The target is a bacterial Roadblock/LAMTOR2 domain-containing protein: MPFKAILKTLVEKTRGATGAILLDWEGEAVADFSKISDIDLPAIGAHKDIILNRTRDALTRLKGENMSPNAFIGDGVKTIGISTELAKIALSTIKEGYYLVVTMEKNKPLGMAFFESKKAIKDIEREMG

The starting design is a 79-residue minibinder: RLVPVLVTLNEPDDPSFFNPERYDVDNPDAFPESFDPDDPDAVRAARILSQRPDIESARAWRHPETGTVAILMVFRIPN

Here is the predicted structure of the unmutated complex.
Amino acid sequence: MPFKAILKTLVEKTRGATGAILLDWEGEAVADFSKISDIDLPAIGAHKDIILNRTRDALTRLKGENMSPNAFIGDGVKTIGISTELAKIALSTIKEGYYLVVTMEKNKPLGMAFFESKKAIKDIEREMG
Amino acid sequence: RLVPVLVTLNEPDDPSFFNPERYDVDNPDAFPESFDPDDPDAVRAARILSQRPDIESARAWRHPETGTVAILMVFRIPN
Repeated sequence: MPFKAILKTLVEKTRGATGAILLDWEGEAVADFSKISDIDLPAIGAHKDIILNRTRDALTRLKGENMSPNAFIGDGVKTIGISTELAKIALSTIKEGYYLVVTMEKNKPLGMAFFESKKAIKDIEREMG
Repeated sequence: RLVPVLVTLNEPDDPSFFNPERYDVDNPDAFPESFDPDDPDAVRAARILSQRPDIESARAWRHPETGTVAILMVFRIPN
């Protein structure tokens, strides 16, 4: 499956990455790859959803607080970095409401994950058509 | 518990925009010197976000050349 191969390459190129998940607009996994056996990707996914909902709500309210909405917030979120007790999560948005999640060891910076994610997204979008 | 979340908006598509060795959610001072923490919209955003009961603290920056916005929110998440 071409998506899983793209995720595998992403994880292998990203020092400190432990896994990756491609999610559709409903939040369902299209593909995943994990470097370490049996990381609980569903539990990480649930924790991510709580944080995403809080983040989305906060940004929506900020836009409504008489900010200069077009000059500051723009059309949407491109990346979200989350620091949990066990891991870091790098989330990147894709076209059509899909998004890419990379899980990282706590002691590694997220910059490499976002750097490699942007390259992987080009391949993912090509496969999506 | 406290969960740091770093959001970016309006960033260029260039992968090298992120510094692979420095950019991090746990280090709010890891942004390049070109990000402006004193941008008036960034200061206002940080103030508004910090007033939320579920946010322990918030900071924001704007890149004056690209318009990229970075927002760091430390959420209070119940156990």

At the site, the binder's first strand pairs with the target strand running from Lys78 to Ser83. The following binder loop lies over target residues Pro109 to Lys119, while a binder helix covers the target's Ala58, Leu62 and Phe72. All structures and binding outcomes here are computational estimates, and none has been measured.

The first mutant changes phenylalanine 18 to asparagine, in the binder loop, where the ring rests on the target's Thr79, Phe114 and Lys118. Predicted affinity is essentially unchanged, and the starting design remains the running best. Asn18 makes no stable contact, so the ring's packing appears dispensable.

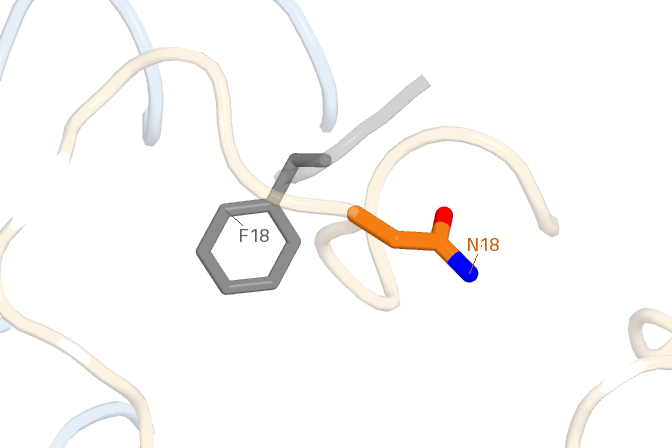
Phenylalanine 18 to asparagine, with the old binder overlaid on the new pose and no target residue near enough to draw; close-ups show old side chains gray, new ones orange and target residues blue. Each close-up shows one of several predicted models, with close polar atoms joined by dashes; the text counts only contacts that most of the models share.

Further along the loop, tyrosine 23 to phenylalanine alters a residue that lies against target Gly111 and Phe114 and makes backbone hydrogen bonds with Leu110 and Gly111. The predicted effect is positive, and this becomes the running best. Phe23 keeps the packing and the Gly111 bond. The nonpolar patch may favor a ring without a hydroxyl to desolvate.

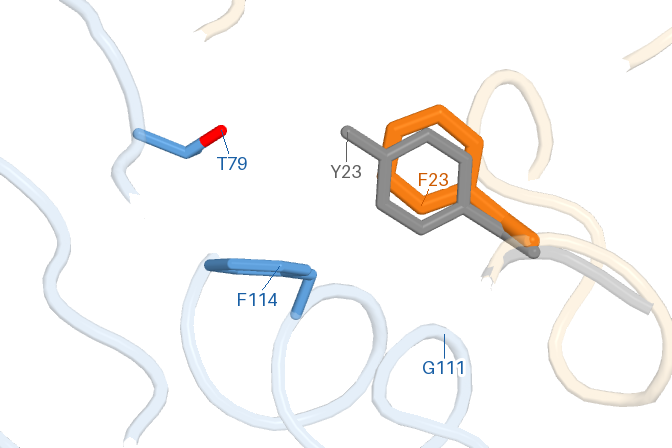
Tyrosine 23 to phenylalanine, with target Thr79, Gly111 and Phe114.

In the binder's third strand, valine 69 to glutamate replaces a side chain touching the target's Phe72. The mutant ranks higher and takes over as the running best. Glu69 forms a salt bridge with target Lys63, and binder Asn10 gains a backbone hydrogen bond with target Gly76. Either could contribute.

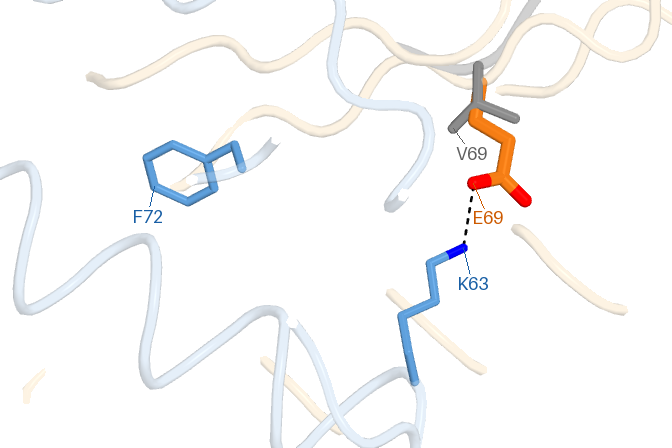
Valine 69 to glutamate, with target Lys63 and Phe72.

Asparagine 10 to glycine removes the side chain just past the first strand, where the backbone bonds to target Gly76. Predicted affinity decreases sharply. That bond survives, but binder Asp13 loses its salt bridge with target Lys78. Glycine's flexibility may loosen the start of the loop.

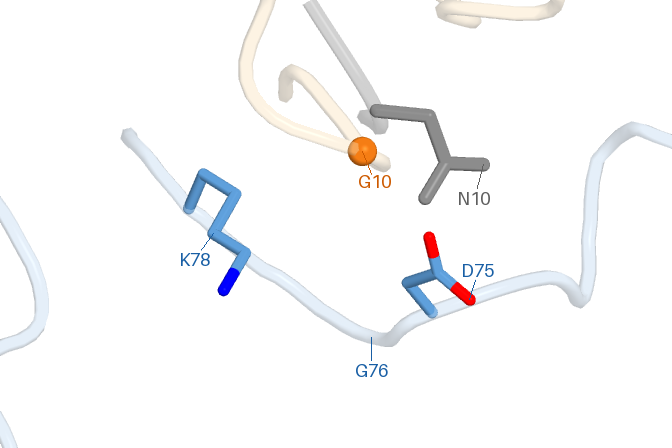
Asparagine 10 to glycine, with target Asp75, Gly76 and Lys78.

Leucine 9 to isoleucine modifies a first-strand residue that sits against the target's Gly76 and Val77. It is predicted to be harmless, without improving on the running best. Ile9 touches the same residues, as seems reasonable for a hydrophobic side chain of equal size.

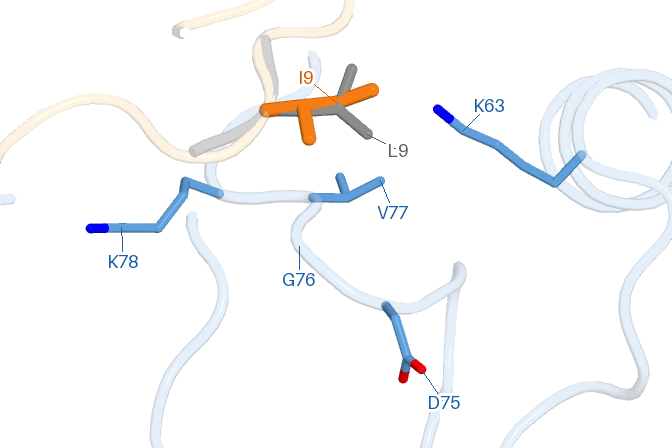
Leucine 9 to isoleucine, with target Lys63 and Asp75 through Lys78.

One mutant combines leucine 6 to isoleucine, leucine 9 to valine and serine 16 to tryptophan. Leu6 pairs with the backbone of target Gly81, Leu9 touches Gly76 and Val77, and Ser16 grazes Phe115 from the loop. Together they rank much lower. Ile6 keeps its pairing, Val9 trades Val77 for Phe72, and Trp16 finds no lasting partner. The loop's salt bridges to target Lys78 and Lys118 disappear, but no single mutation can be blamed.

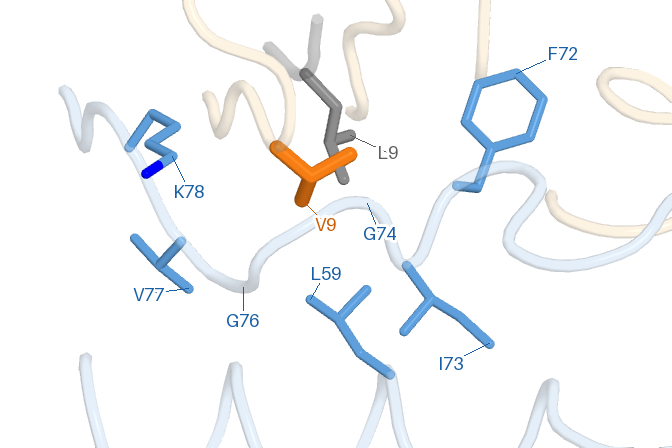
Leucine 9 to valine, with target Leu59, Phe72, Gly76 and Val77 among its neighbors.

Arginine 52 to tyrosine falls after the binder helix. The arginine forms a salt bridge with target Asp57 and touches Ala58, close to the like-charged Arg61. The predicted effect is strongly negative. Tyr52 lies against Arg54 and Asp57, the pose shifts, and several first-strand contacts go. The rigid ring may fit poorly along this charged helix.

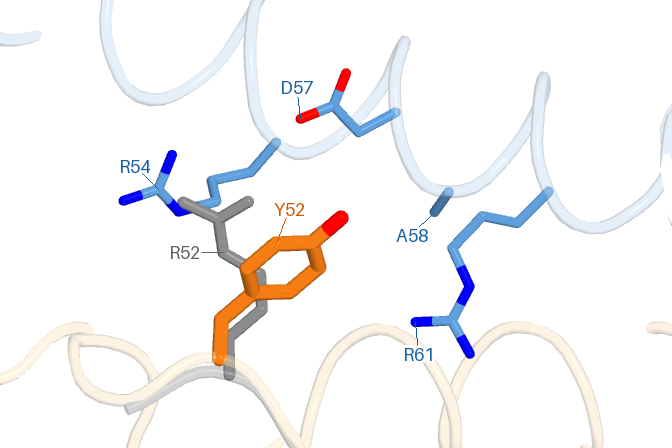
Arginine 52 to tyrosine, with the old binder overlaid on the new pose, beside target Arg54, Asp57, Ala58 and Arg61.

Valine 5 to arginine puts a charge in the first strand, where valine contacts target Ile82. This is predicted to be very harmful. Arg5 makes a backbone hydrogen bond with Ser83 but leaves Ile82, and binder Val3 and Val7 lose target Ile51 and Ile80. A long, charged side chain probably disrupts this hydrophobic seam.

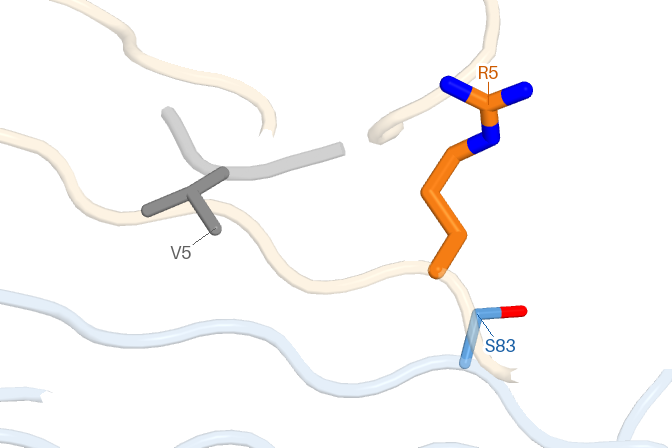
Valine 5 to arginine, with the old binder overlaid on the new pose, beside target Ser83.

Asparagine 10 to glutamate revisits the residue whose backbone bonds to target Gly76. Predicted affinity decreases. Glu10 loses the bond and only brushes Gly76 and Lys78. Since glycine keeps that bond and still falls, asparagine may matter more for shaping the loop than for any one contact.

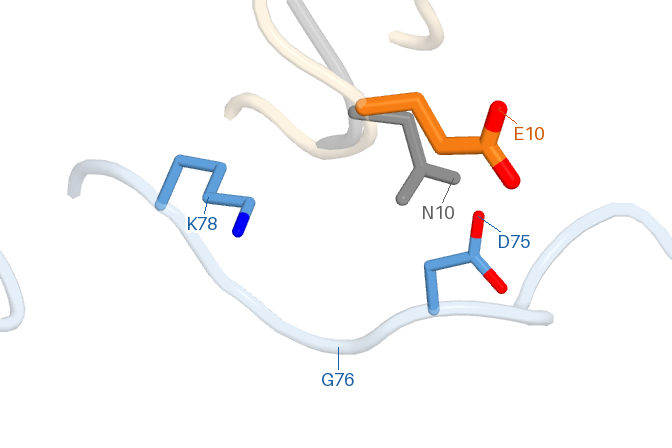
Asparagine 10 to glutamate, with target Asp75, Gly76 and Lys78.

Threonine 8 to glutamate changes a strand residue that pairs with the backbone of target Lys78 and Thr79 and makes a further hydrogen bond to Thr79. The mutant ranks far lower. Glu8 retains these bonds, so its own contacts do not explain the drop, though the loop loses some with Lys78 and Lys118. Threonine's preference for strands may matter.

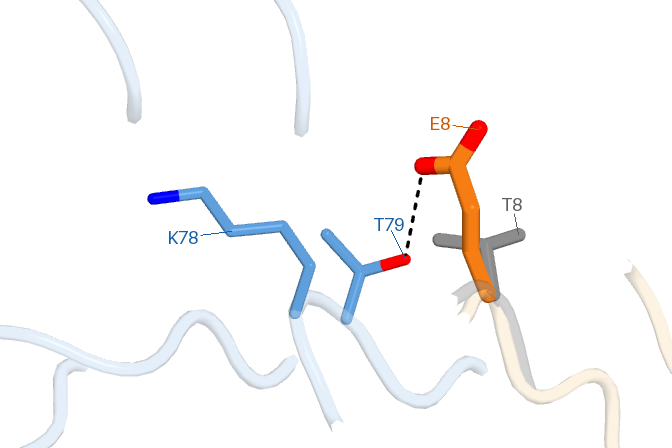
Threonine 8 to glutamate, with target Lys78 and Thr79.

Phenylalanine 23 to leucine removes the loop's ring from target Gly111 and Phe114. The predicted effect is neutral, and Phe23 stays. Leucine reproduces the packing and the Gly111 backbone bond, suggesting that nonpolar bulk counts here more than aromaticity.

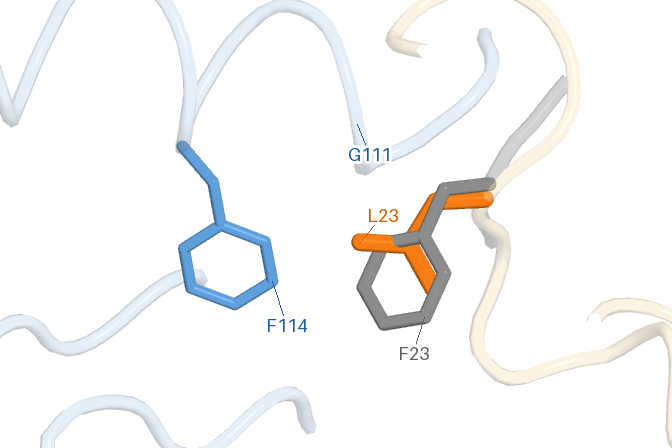
Phenylalanine 23 to leucine, with target Gly111 and Phe114.

Proline 20 to threonine affects a loop residue nestled against target Met112 and Phe115, with a backbone hydrogen bond to Met112. It is predicted to be harmful. Thr20 touches both residues and Gly111 but loses the bond. Proline's ring probably holds the backbone in position to make it.

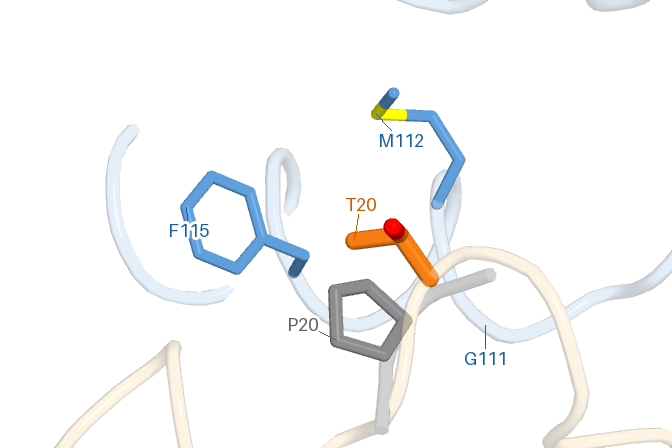
Proline 20 to threonine, with target Gly111, Met112 and Phe115.

Aspartate 24 to glutamate lengthens a loop side chain that forms a salt bridge with target Lys88, touches Pro109 and bonds to the Leu110 backbone. Predicted affinity decreases substantially. Glu24 keeps the latter two contacts but loses Lys88, and the binder's contacts with Gly76 also go. With charge unchanged, the extra length is the likely problem.

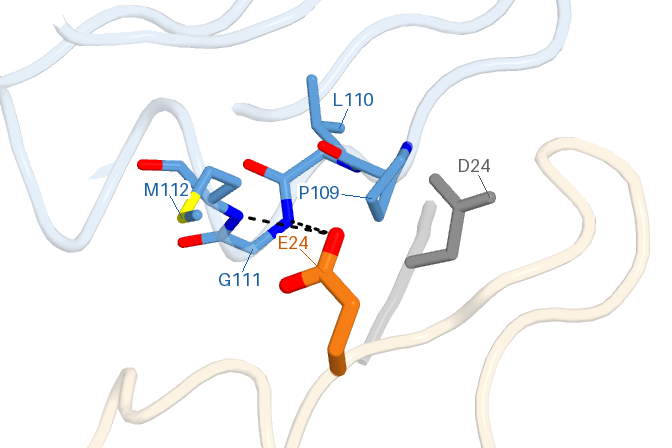
Aspartate 24 to glutamate, with the old binder overlaid on the new pose, beside target Pro109 through Met112.

Another mutant carries proline 15 to glutamate, histidine 63 to aspartate and glutamate 69 to valine. The loop's Pro15 rests on target Phe115 and Lys118, second-strand His63 has no stable contact, and Glu69 pairs with target Lys63. The combination ranks much lower. Glu15 gains a salt bridge with Lys122, Asp63 stays out of contact, and Val69 returns to Phe72. Backbone bonds to target Gly76 and Lys78 are lost. The reversion undoes an earlier gain, but its share of the drop is unknown.

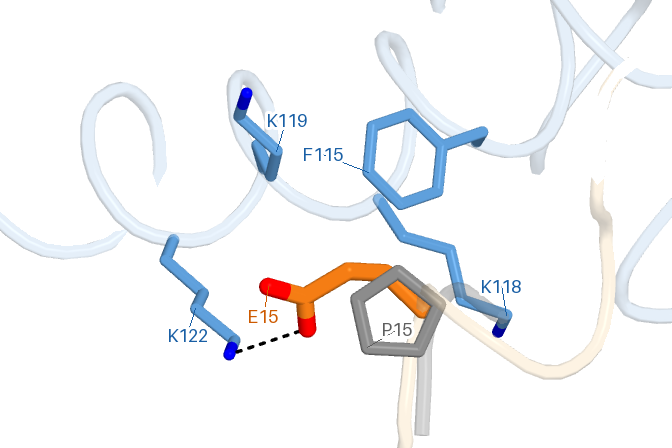
Proline 15 to glutamate, with target Phe115, Lys118, Lys119 and Lys122.

Leucine 49 to phenylalanine enlarges a binder helix residue lying against target Ala58 and Leu62. The predicted effect is negative. Phe49 touches Ala58 and Leu59, while both it and binder Ala45 lose Leu62. The ring may be too bulky for the helices to settle as before.

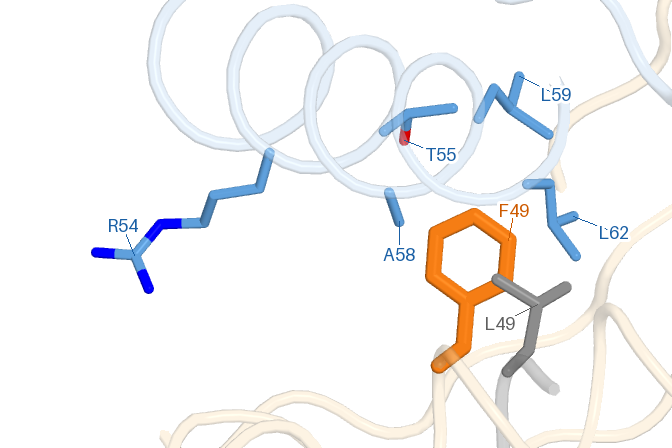
Leucine 49 to phenylalanine, with target Arg54, Thr55, Ala58, Leu59 and Leu62.

At the binder's N terminus, arginine 1 to lysine swaps the residue touching target Glu85. The mutant ranks level with the running best and is not kept. Lys1 forms a salt bridge with Glu85, so either positive side chain seems adequate.

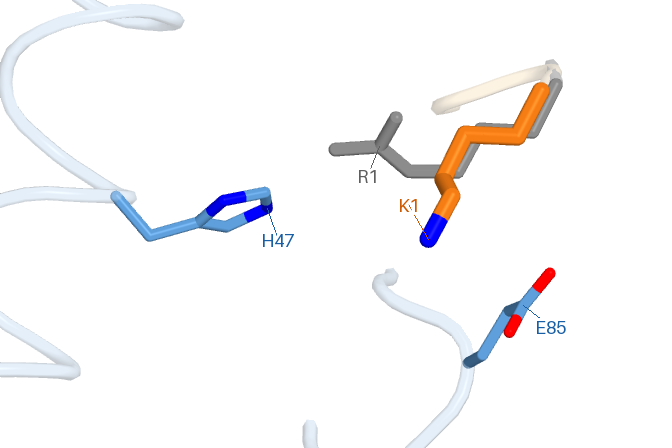
Arginine 1 to lysine, with target His47 and Glu85.

Leucine 9 to phenylalanine comes with alanine 70 to isoleucine and proline 78 to aspartate. Leu9 touches target Gly76 and Val77, third-strand Ala70 has no stable contact, and Pro78 skims Arg54 from near the C terminus. Predicted affinity increases, giving a new running best. Phe9 keeps both partners and adds Leu59, Phe72 and Ile73. Ile70 just reaches Phe72, and Asp78 makes no lasting contact. The salt bridges to target Asp57 and Lys63 vanish, so neither appears essential. Fuller hydrophobic packing is a plausible explanation, though no mutation here is tested alone.

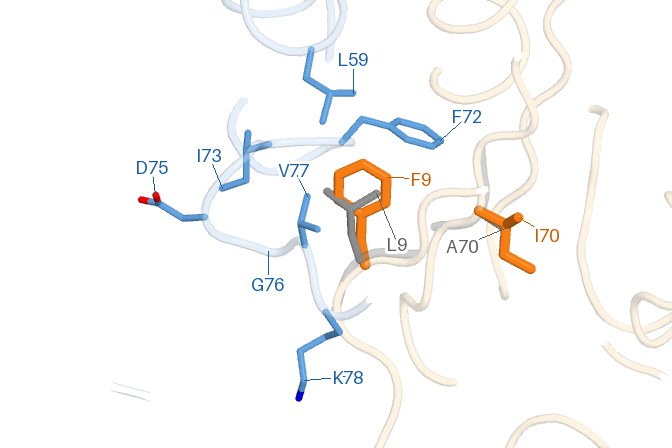
Leucine 9 to phenylalanine and alanine 70 to isoleucine, with target Leu59, Phe72, Ile73, Gly76 and Val77 among their neighbors.

This is the best design overall. It carries Phe9, Phe23, Glu69, Ile70 and Asp78, ranks far above the start, and has a confidently predicted interface: RLVPVLVTFNEPDDPSFFNPERFDVDNPDAFPESFDPDDPDAVRAARILSQRPDIESARAWRHPETGTEIILMVFRIDN

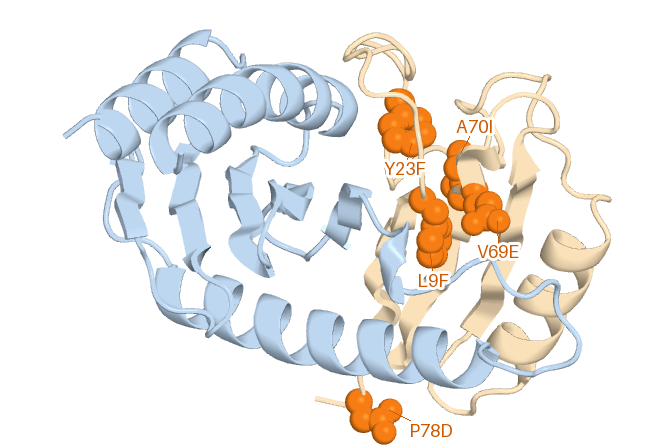
The final complex, with the target pale blue, the binder pale orange and side chains that differ from the start as orange spheres.

Against this target, the predictions favor a binder strand paired along target Lys78 to Ser83, with valine at binder position 5, threonine at 8 and a hydrophobic residue at 9, where the best design has phenylalanine. In the binder loop they favor Asn10, Pro20 against target Met112, phenylalanine or leucine at 23 against target Phe114, and the short Asp24 beside target Lys88. Binder Leu49 suits the target helix at Ala58 and Leu62, and glutamate is preferred to valine at binder position 69. Binder positions 1 and 18 tolerate the substitutions tried.

The predictions disfavor charged replacements at binder positions 5 and 8, glycine or glutamate at 10, threonine at 20, a longer acid at 24, and aromatic rings at 49 and 52.